The target is an Hpt domain-containing protein from Pseudomonas aeruginosa.

Target sequence: MTPDQMRDASLLELFRLEAEAQTQVLNAGLMALERSPTQADQLEACMRAAHSLKGAARIVGLDAGVRVAHVMEDCLVEAQDGRQC

Starting minibinder: LRKRILAIFFAGGSEDELEAQLEAVREAKEQFKERGLDSEPVVELLDAMEEALEEVIAEKKAARRRRRRR

Co-folded model of the target and the binder:
């Protein structure tokens, strides 16, 4: 295994751990928003998680993952403004 | 995972935007599976997004057909 292959495998493992953690934050926040879609603190927490996932996906080169995280981030921004609910 | 809140988030999007987003979700599911990144929480979120997008797109298409026929 070359040094570059070892680095790539390490980045994917770090992404796996980050994705699991941030997705759990999103799941919890989305459940809370089910009760009240305009809770600013929950929307902000979900936005931070989506933004972190987007950055992590970009680092490991997961194009589709970046697009999905961006979709989630955009929806949460619109919900924060109160216009798209 | 609650698909209802995701459907509310997606309802404001245009049909074309939602179809592009659905494609991205499906591509992400394949990409994550290929790389071994398909842990249970991630799959649950991607599945929930896919189902919500499919539902909203179908509702928009049905509503458009009703308007055209009337």
């Amino acid at each position: 295994m070359t040094p570059d292959q070892m680095r790539d495998a390490s980045l994917l493992e770090l992404f796996r751990l980050e994705a699991e953690a941030q997705t759990q934050v999103l799941n919890a926040g989305l459940m809370a928003l089910e009760r009240s879609p305009t809770q600013a603190d929950q929307l902000e927490a979900c936005m931070r998680a989506a933004h972190s996932l987007k950055g992590a996906a970009r680092i490991v080169g997961l194009d589709a993952g970046v697009r999905v995280a961006h979709v989630m981030e955009d929806c949460l921004v619109e919900a924060q403004d109160g216009r798209q609910c | 995972l609650r698909k209802r809140i995701l459907a509310i988030f997606f309802a404001g999007g245009s049909e074309d935007e939602l179809e592009a987003q659905l494609e991205a979700v499906r591509e992400a599911k394949e990409q994550f599976k290929e790389r071994g990144l398909d842990s249970e929480p991630v799959v649950e979120l991607l599945d929930a997004m896919e189902e919500a997008l499919e539902e909203v797109i179908a509702e928009k298409k049905a509503a458009r057909r009703r308007r055209r026929r009337r």

All structures and binding effects described here come from computer prediction, not from experiments.

## Trial 1: L37M

The binder's Leu37 sits in a loop against the target's Phe15 and Arg16. Is L37M likely to strengthen binding?

No, it probably weakens it. Methionine keeps those neighbours and also reaches the target's Leu12 and Leu62, so the contacts do not explain the loss. Its more flexible side chain may cost more to hold in place.

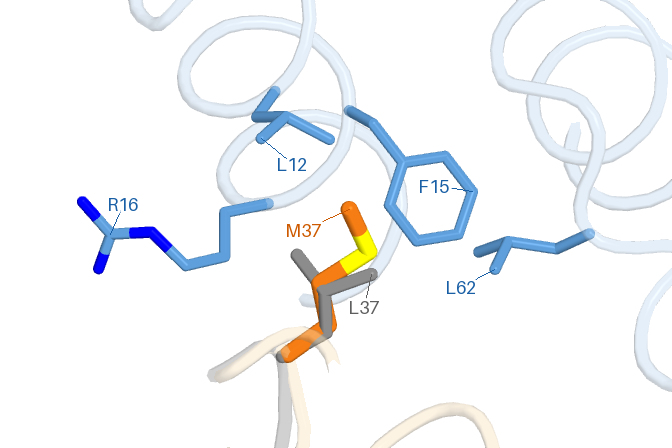
L37M beside the target's Leu12, Phe15, Arg16 and Leu62, with the old side chain gray, the new one orange and target residues blue. The close-ups each come from a single predicted structure, whose polar contacts are dashed; a bond that most other predictions lack is treated as absent in the text.

## Trial 2: V25T

Val25, on the binder's second helix, rests against the target's Val68. How would V25T affect the bound state?

Its predicted stability is essentially unchanged. Threonine only grazes Val68, but it resembles valine in size and branching, which may be enough here. The working design keeps valine.

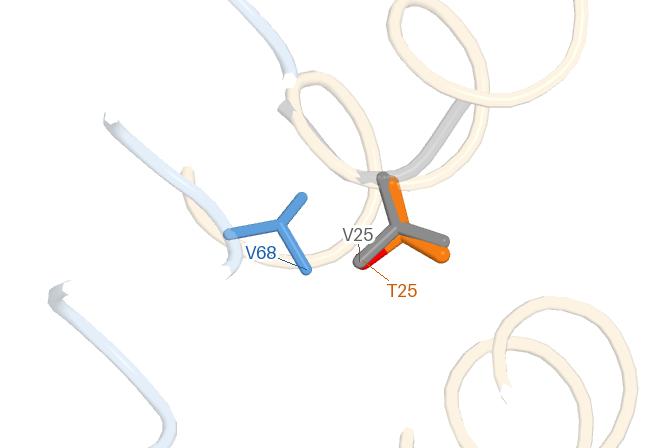
V25T next to the target's Val68.

## Trial 3: A28V/Q31P

On the same helix, Ala28 contacts the target's Ala64, while Gln31 lies against the target's Leu62 and hydrogen-bonds to the Ala64 backbone. Is A28V/Q31P a gain, a loss or a wash?

A large predicted loss. The variant cannot be placed reliably on the target. Proline tends to disrupt helices, and valine may crowd a close approach, but either or both could be responsible.

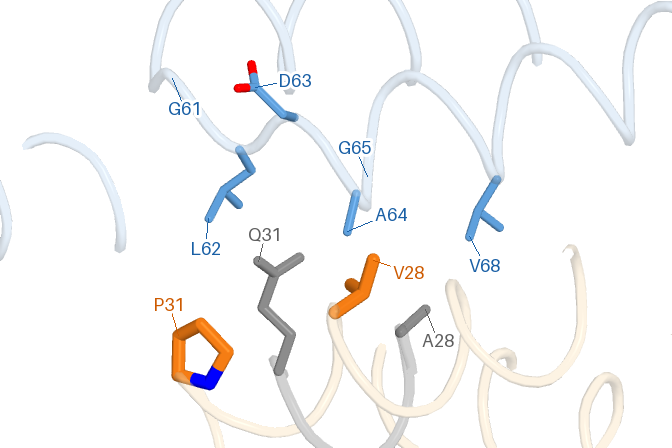
A28V/Q31P with the target's Leu62, Ala64, Gly65, Val68 and nearby residues.

## Trial 4: L1S

The binder's first residue, Leu1, touches the target's Asn27. Should the L1S variant bind more or less tightly than the working design?

More tightly, by prediction, and it becomes the working design. Serine merely brushes the target's Glu34. Elsewhere, the binder's Phe10, Ala28 and Gln31 gain contacts with the target's Val71, Val68 and Ala64, respectively. The binder's Arg4 loses its salt bridge to Glu34, and its Phe9 leaves the target's Leu30. Removing a greasy side chain from a polar neighbour may let the whole binder settle better.

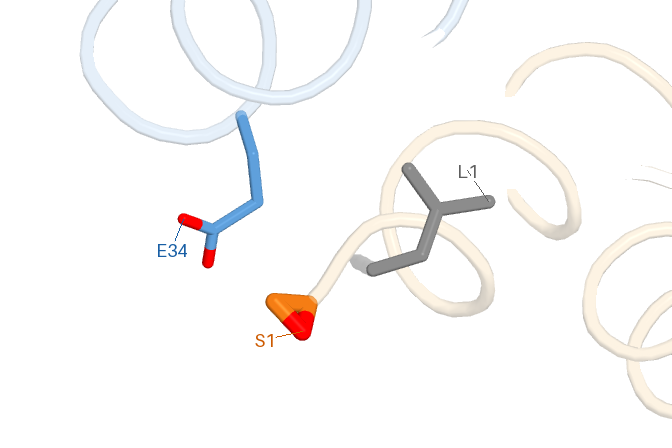
L1S near the target's Glu34, with the old binder superimposed on the new pose.

## Trial 5: I5A/Q31H

Ile5, on the binder's first helix, meets the target's Leu30, Leu33, Glu34 and Pro37. The binder's Gln31 touches the target's Leu62 and Ala64 and hydrogen-bonds to the latter's backbone. Is I5A/Q31H likely to improve binding?

No, it is probably neutral, and is not adopted. Alanine retains only Glu34, and histidine only Ala64, without the hydrogen bond. The binder's Arg4 regains its salt bridge and its Phe32 reaches Leu62, which may compensate.

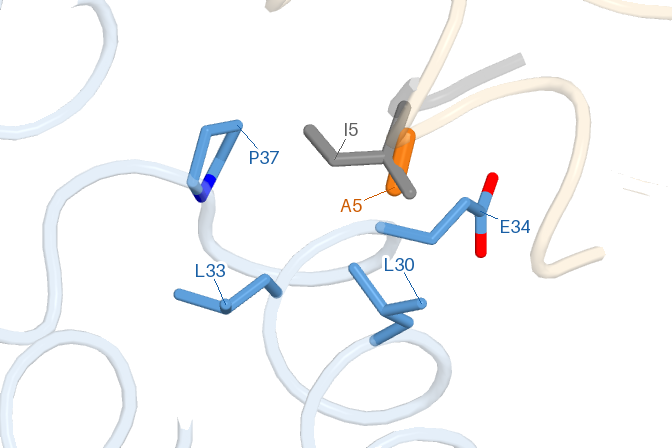
I5A among the target's Leu30, Leu33, Glu34 and Pro37.

## Trial 6: G12A/S39T

Both residues lie in binder loops: Gly12 has no consistent partner on the target, and Ser39 touches the target's Glu20. What does G12A/S39T do to the bound state?

It is predicted to leave it about as stable. Alanine skims the target's Glu78, threonine stays against Glu20, and the binder's Arg4 salt bridge returns. Each mutation adds just a methyl group, probably burying little extra surface. Neither is kept.

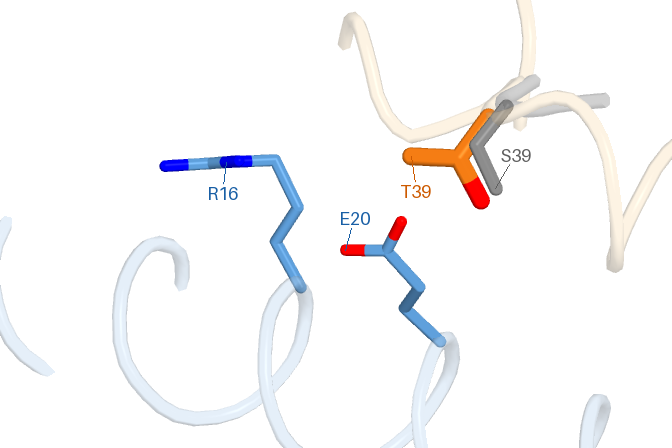
S39T beside the target's Arg16 and Glu20.

## Trial 7: E44K

Glu44, on the binder's third helix, makes only glancing contact with the target's Asn27. Does the charge reversal E44K bring a gain, a loss or a wash?

A predicted wash, so glutamate stays. Lysine makes the same faint contact, and charge probably matters little beside this neutral residue. The binder's Arg4 salt bridge reappears again without evident benefit.

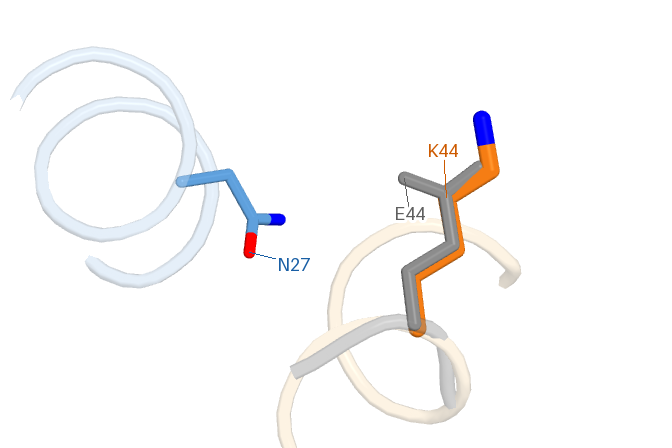
E44K near the target's Asn27.

## Trial 8: I5N/M49Y

The binder's Ile5 still meets the target's Leu30, Leu33, Glu34 and Pro37. Met49, on the third helix, covers the target's Val68, Val71 and Met72. Would I5N/M49Y hold the target more or less firmly?

About equally firmly, in the model, so the working design stands. Asparagine keeps Leu30 and Glu34 and hydrogen-bonds to the Leu30 backbone, while tyrosine keeps Val68 and Met72. The binder's Phe10 gains the target's Leu30, Met72 and Leu76, as the binder's Arg2 and Leu6 lose contacts. These rearrangements may roughly cancel.

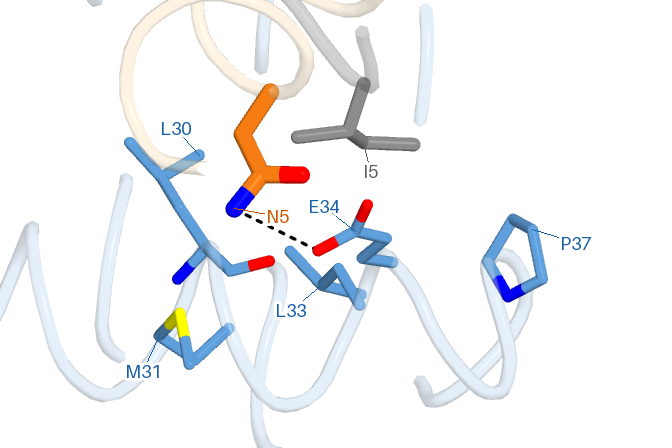
I5N with the target's Leu30, Met31, Leu33, Glu34 and Pro37.

## Trial 9: F32Y/L45K

Phe32, on the binder's second helix, lies against the target's Phe15 and Gly65. Leu45, on the third, touches the target's Thr23 and Leu26. Is F32Y/L45K likely to strengthen binding?

No, it probably weakens it greatly, and no trustworthy bound arrangement emerges. The pair brings a hydroxyl and a charge into largely nonpolar surroundings, where shedding water is likely to be costly. Their separate effects are unknown.

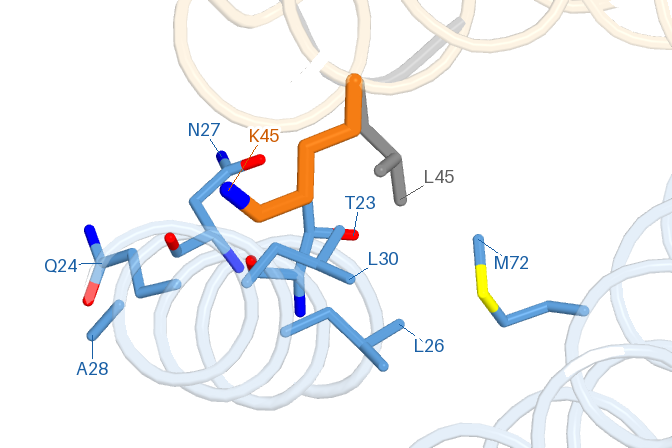
L45K near the target's Thr23, Leu26, Leu30 and Met72, with the variant overlaid on the earlier design's pose.

## Trial 10: S1H/A28D

The binder's Ser1 lightly touches the target's Glu34, and its Ala28 nestles against the target's Ala64 and Val68. How would S1H/A28D affect the bound state?

It is predicted to be strongly destabilised, leaving the binder's position uncertain. Aspartate is the likelier cause, since it brings a charge to a snug nonpolar spot, though histidine cannot be excluded. Both pairs that enlarge the binder's Ala28 fare very poorly.

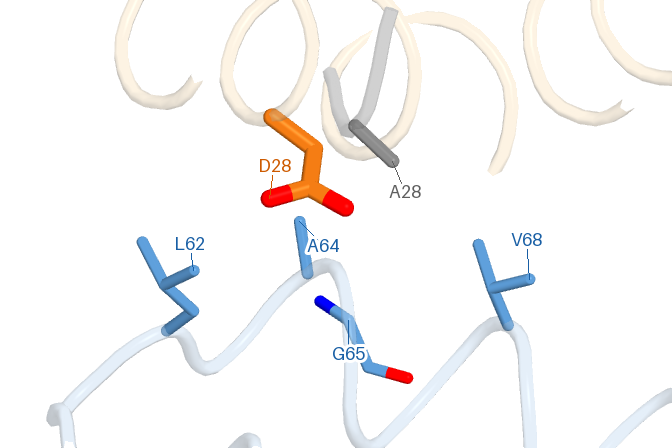
A28D facing the target's Leu62, Ala64, Gly65 and Val68.

## Trial 11: L6Y/E27Y

Leu6, on the binder's first helix, contacts the target's Leu30 and Met72. Glu27, on the second, forms a salt bridge with the target's Arg67. Is L6Y/E27Y a gain, a loss or a wash?

A predicted loss. The binder's Tyr6 keeps only Leu30, and its Tyr27 trades the salt bridge for contact with the target's Ala64. The binder's Gln31 also loses its hydrogen bond. Poorer nonpolar fit, the missing charge pair or both could outweigh the few contacts gained elsewhere.

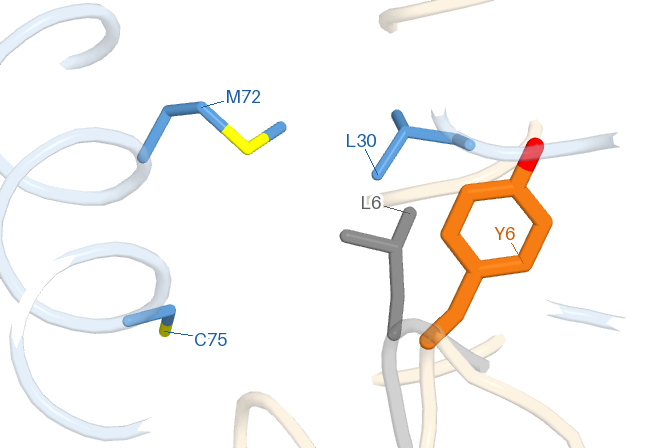
L6Y beside the target's Leu30, Met72 and Cys75.

## Trial 12: L37I

In the working design, the binder's Leu37 touches the target's Leu12, Phe15 and Arg16. Should L37I bind more or less tightly?

Predicted binding is about the same, and leucine stays. Isoleucine keeps Leu12 and Phe15 but lets go of Arg16, which instead hydrogen-bonds with the binder's backbone at Arg35 and Gly36. Given the methionine result, this site may prefer a compact, branched side chain.

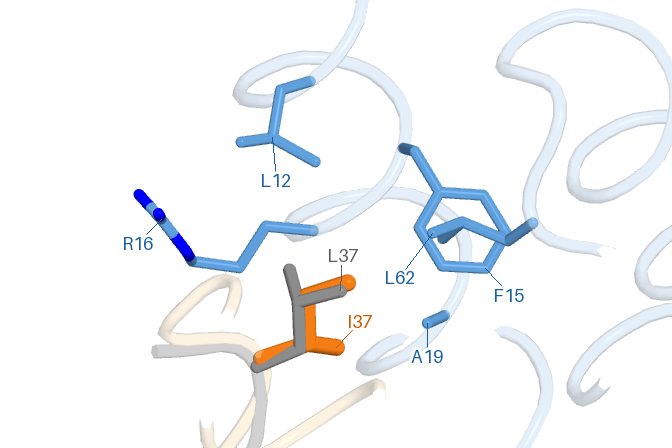
L37I with the target's Leu12, Phe15, Arg16, Ala19 and Leu62.

## Trial 13: Q31E

The binder's Gln31 rests on the target's Leu62 and Ala64, with a hydrogen bond to the Ala64 backbone. Is Q31E likely to strengthen binding?

Yes, probably, and it joins the working design. Glutamate keeps both neighbours but not the hydrogen bond. The binder's Phe32, Leu45 and Leu46 gain the target's Leu62, Met72 and Val68, respectively, while the binder's Arg35 leaves Leu62. The benefit may come from this closer nonpolar fit. Glutamate also sits near the start of a target helix, where negative charge is generally favourable.

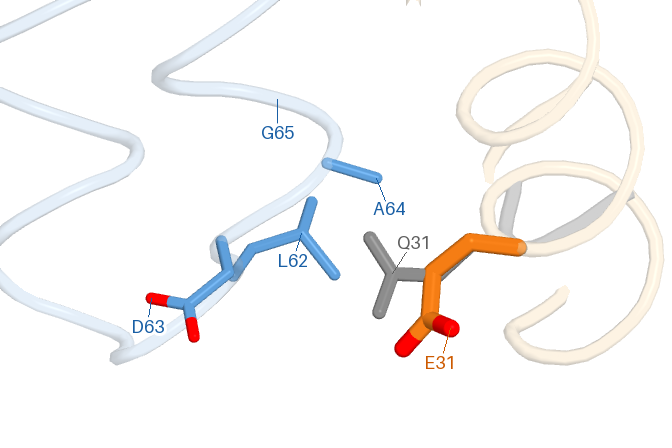
Q31E beside the target's Leu62, Asp63, Ala64 and Gly65.

## Trial 14: V43G

Val43, on the binder's third helix, has no lasting contact with the target. What does V43G do to the bound state?

It is predicted to destabilise it. Glycine makes no steady contact either, but the binder's nearby Pro41 loses its contact with the target's Thr23 and its backbone hydrogen bond to the target's Asn27. Glycine may loosen the helix that positions these interface residues.

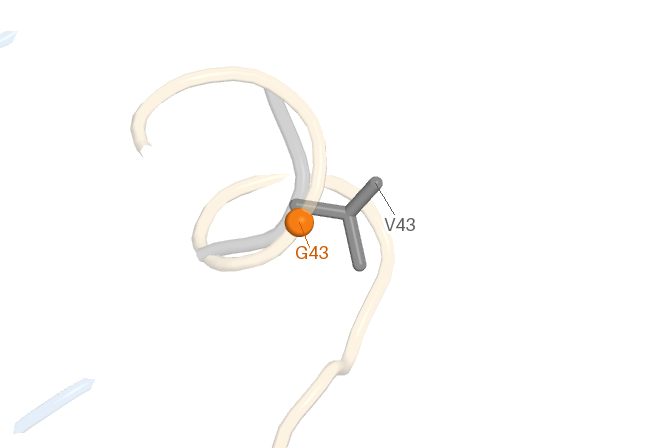
V43G, with no target residue close enough to be drawn.

## Trial 15: L45A

The binder's Leu45 now reaches the target's Thr23, Leu26 and Met72. Does L45A make for a gain, a loss or a wash?

A large predicted loss. Alanine only just reaches Thr23, and the binder's Arg2, Phe9 and Ala28 also lose contacts. Leucine probably fills a central hollow and steadies the whole interface. That fits the poor showing of the earlier pair containing L45K.

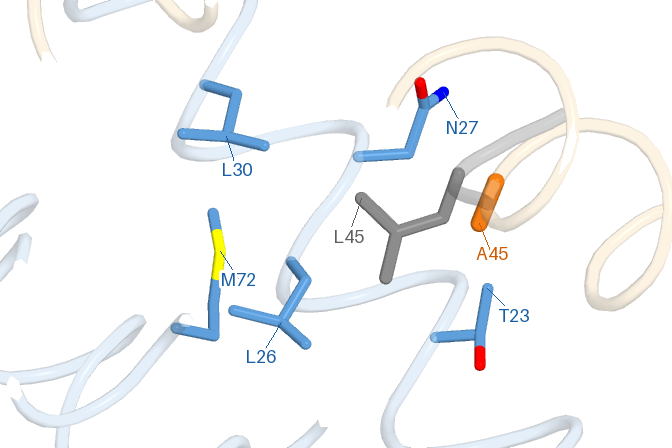
L45A with the target's Thr23, Leu26, Asn27, Leu30 and Met72.

## Trial 16: F32K

The binder's Phe32 sits among the target's Phe15, Leu62 and Gly65. Would F32K grip the target more or less firmly?

Less firmly, according to the prediction. Lysine makes only faint contact with those residues, and the binder's Leu45 loses the target's Met72. The binder's Glu31 gains hydrogen bonds to the target backbone from Asp63 to Gly65, but these apparently cannot replace a ring covering a nonpolar patch.

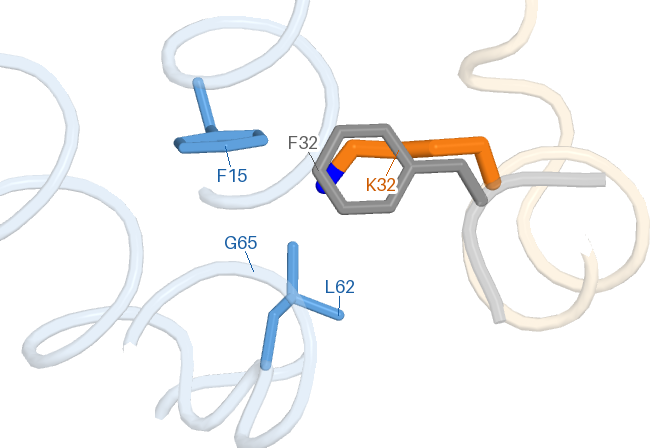
F32K beside the target's Phe15, Leu62 and Gly65.

## Trial 17: Q21R/A24I

On the binder's second helix, Gln21 touches the target's Val71, and Ala24 just grazes the target's Arg67 and Val71. Is Q21R/A24I likely to strengthen binding?

Yes, probably, and both mutations are kept. Arginine retains Val71 and forms a salt bridge with the target's Glu78. Isoleucine settles against the target's Arg67, Val68 and Val71, apparently filling space that alanine leaves open. Either the charge pair or the added bulk could help, and this trial cannot separate them.

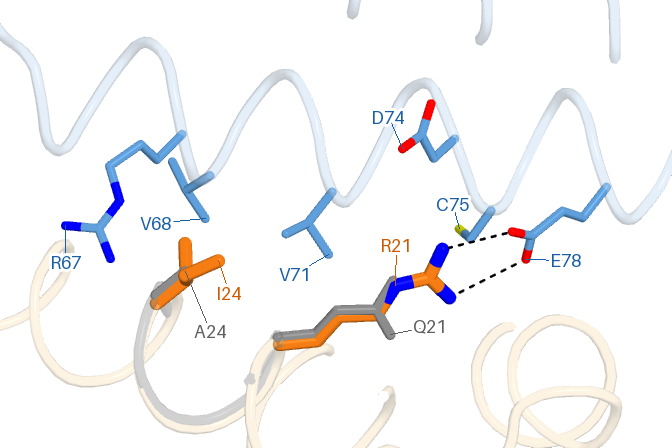
Q21R/A24I with the target's Arg67, Val68, Val71, Asp74, Cys75 and Glu78.

## The resulting design

The best design overall carries L1S/Q21R/A24I/Q31E. It is predicted to bind far better than the starting design, with a confidently modelled interface.

Final sequence: SRKRILAIFFAGGSEDELEARLEIVREAKEEFKERGLDSEPVVELLDAMEEALEEVIAEKKAARRRRRRR

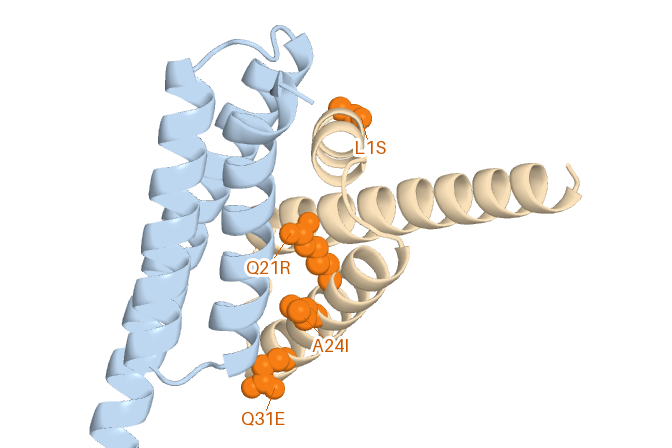
The whole final complex, with the target pale blue, the binder pale orange and the side chains that differ from the start as orange spheres.

## What this target wants

The predictions favour broad nonpolar coverage of the target's helices. The clearest anchors are the binder's Leu45, against the target's Thr23, Leu26 and Met72, and its Phe32, against the target's Phe15, Leu62 and Gly65. Binder position 37 suits leucine or isoleucine better than methionine. The binder's Leu6, Phe9, Phe10, Leu46 and Met49 extend the nonpolar face, though none is tested alone.

Along the binder's second helix, the favoured combination is arginine at 21 for the target's Glu78, isoleucine at 24, glutamate at 27 for the target's Arg67, a small alanine at 28 and glutamate at 31. Of these, only Glu31 is isolated by a single mutation. At binder position 1, serine does better than leucine, while positions 5, 12, 25, 39 and 44 appear tolerant of the changes tried.

The predictions argue against shrinking Leu45, placing charges in the nonpolar patches, enlarging Ala28, and putting glycine or proline within the binder's helices, although several of these warnings rest on paired mutations. Extra contacts or hydrogen bonds alone do not ensure stronger predicted binding.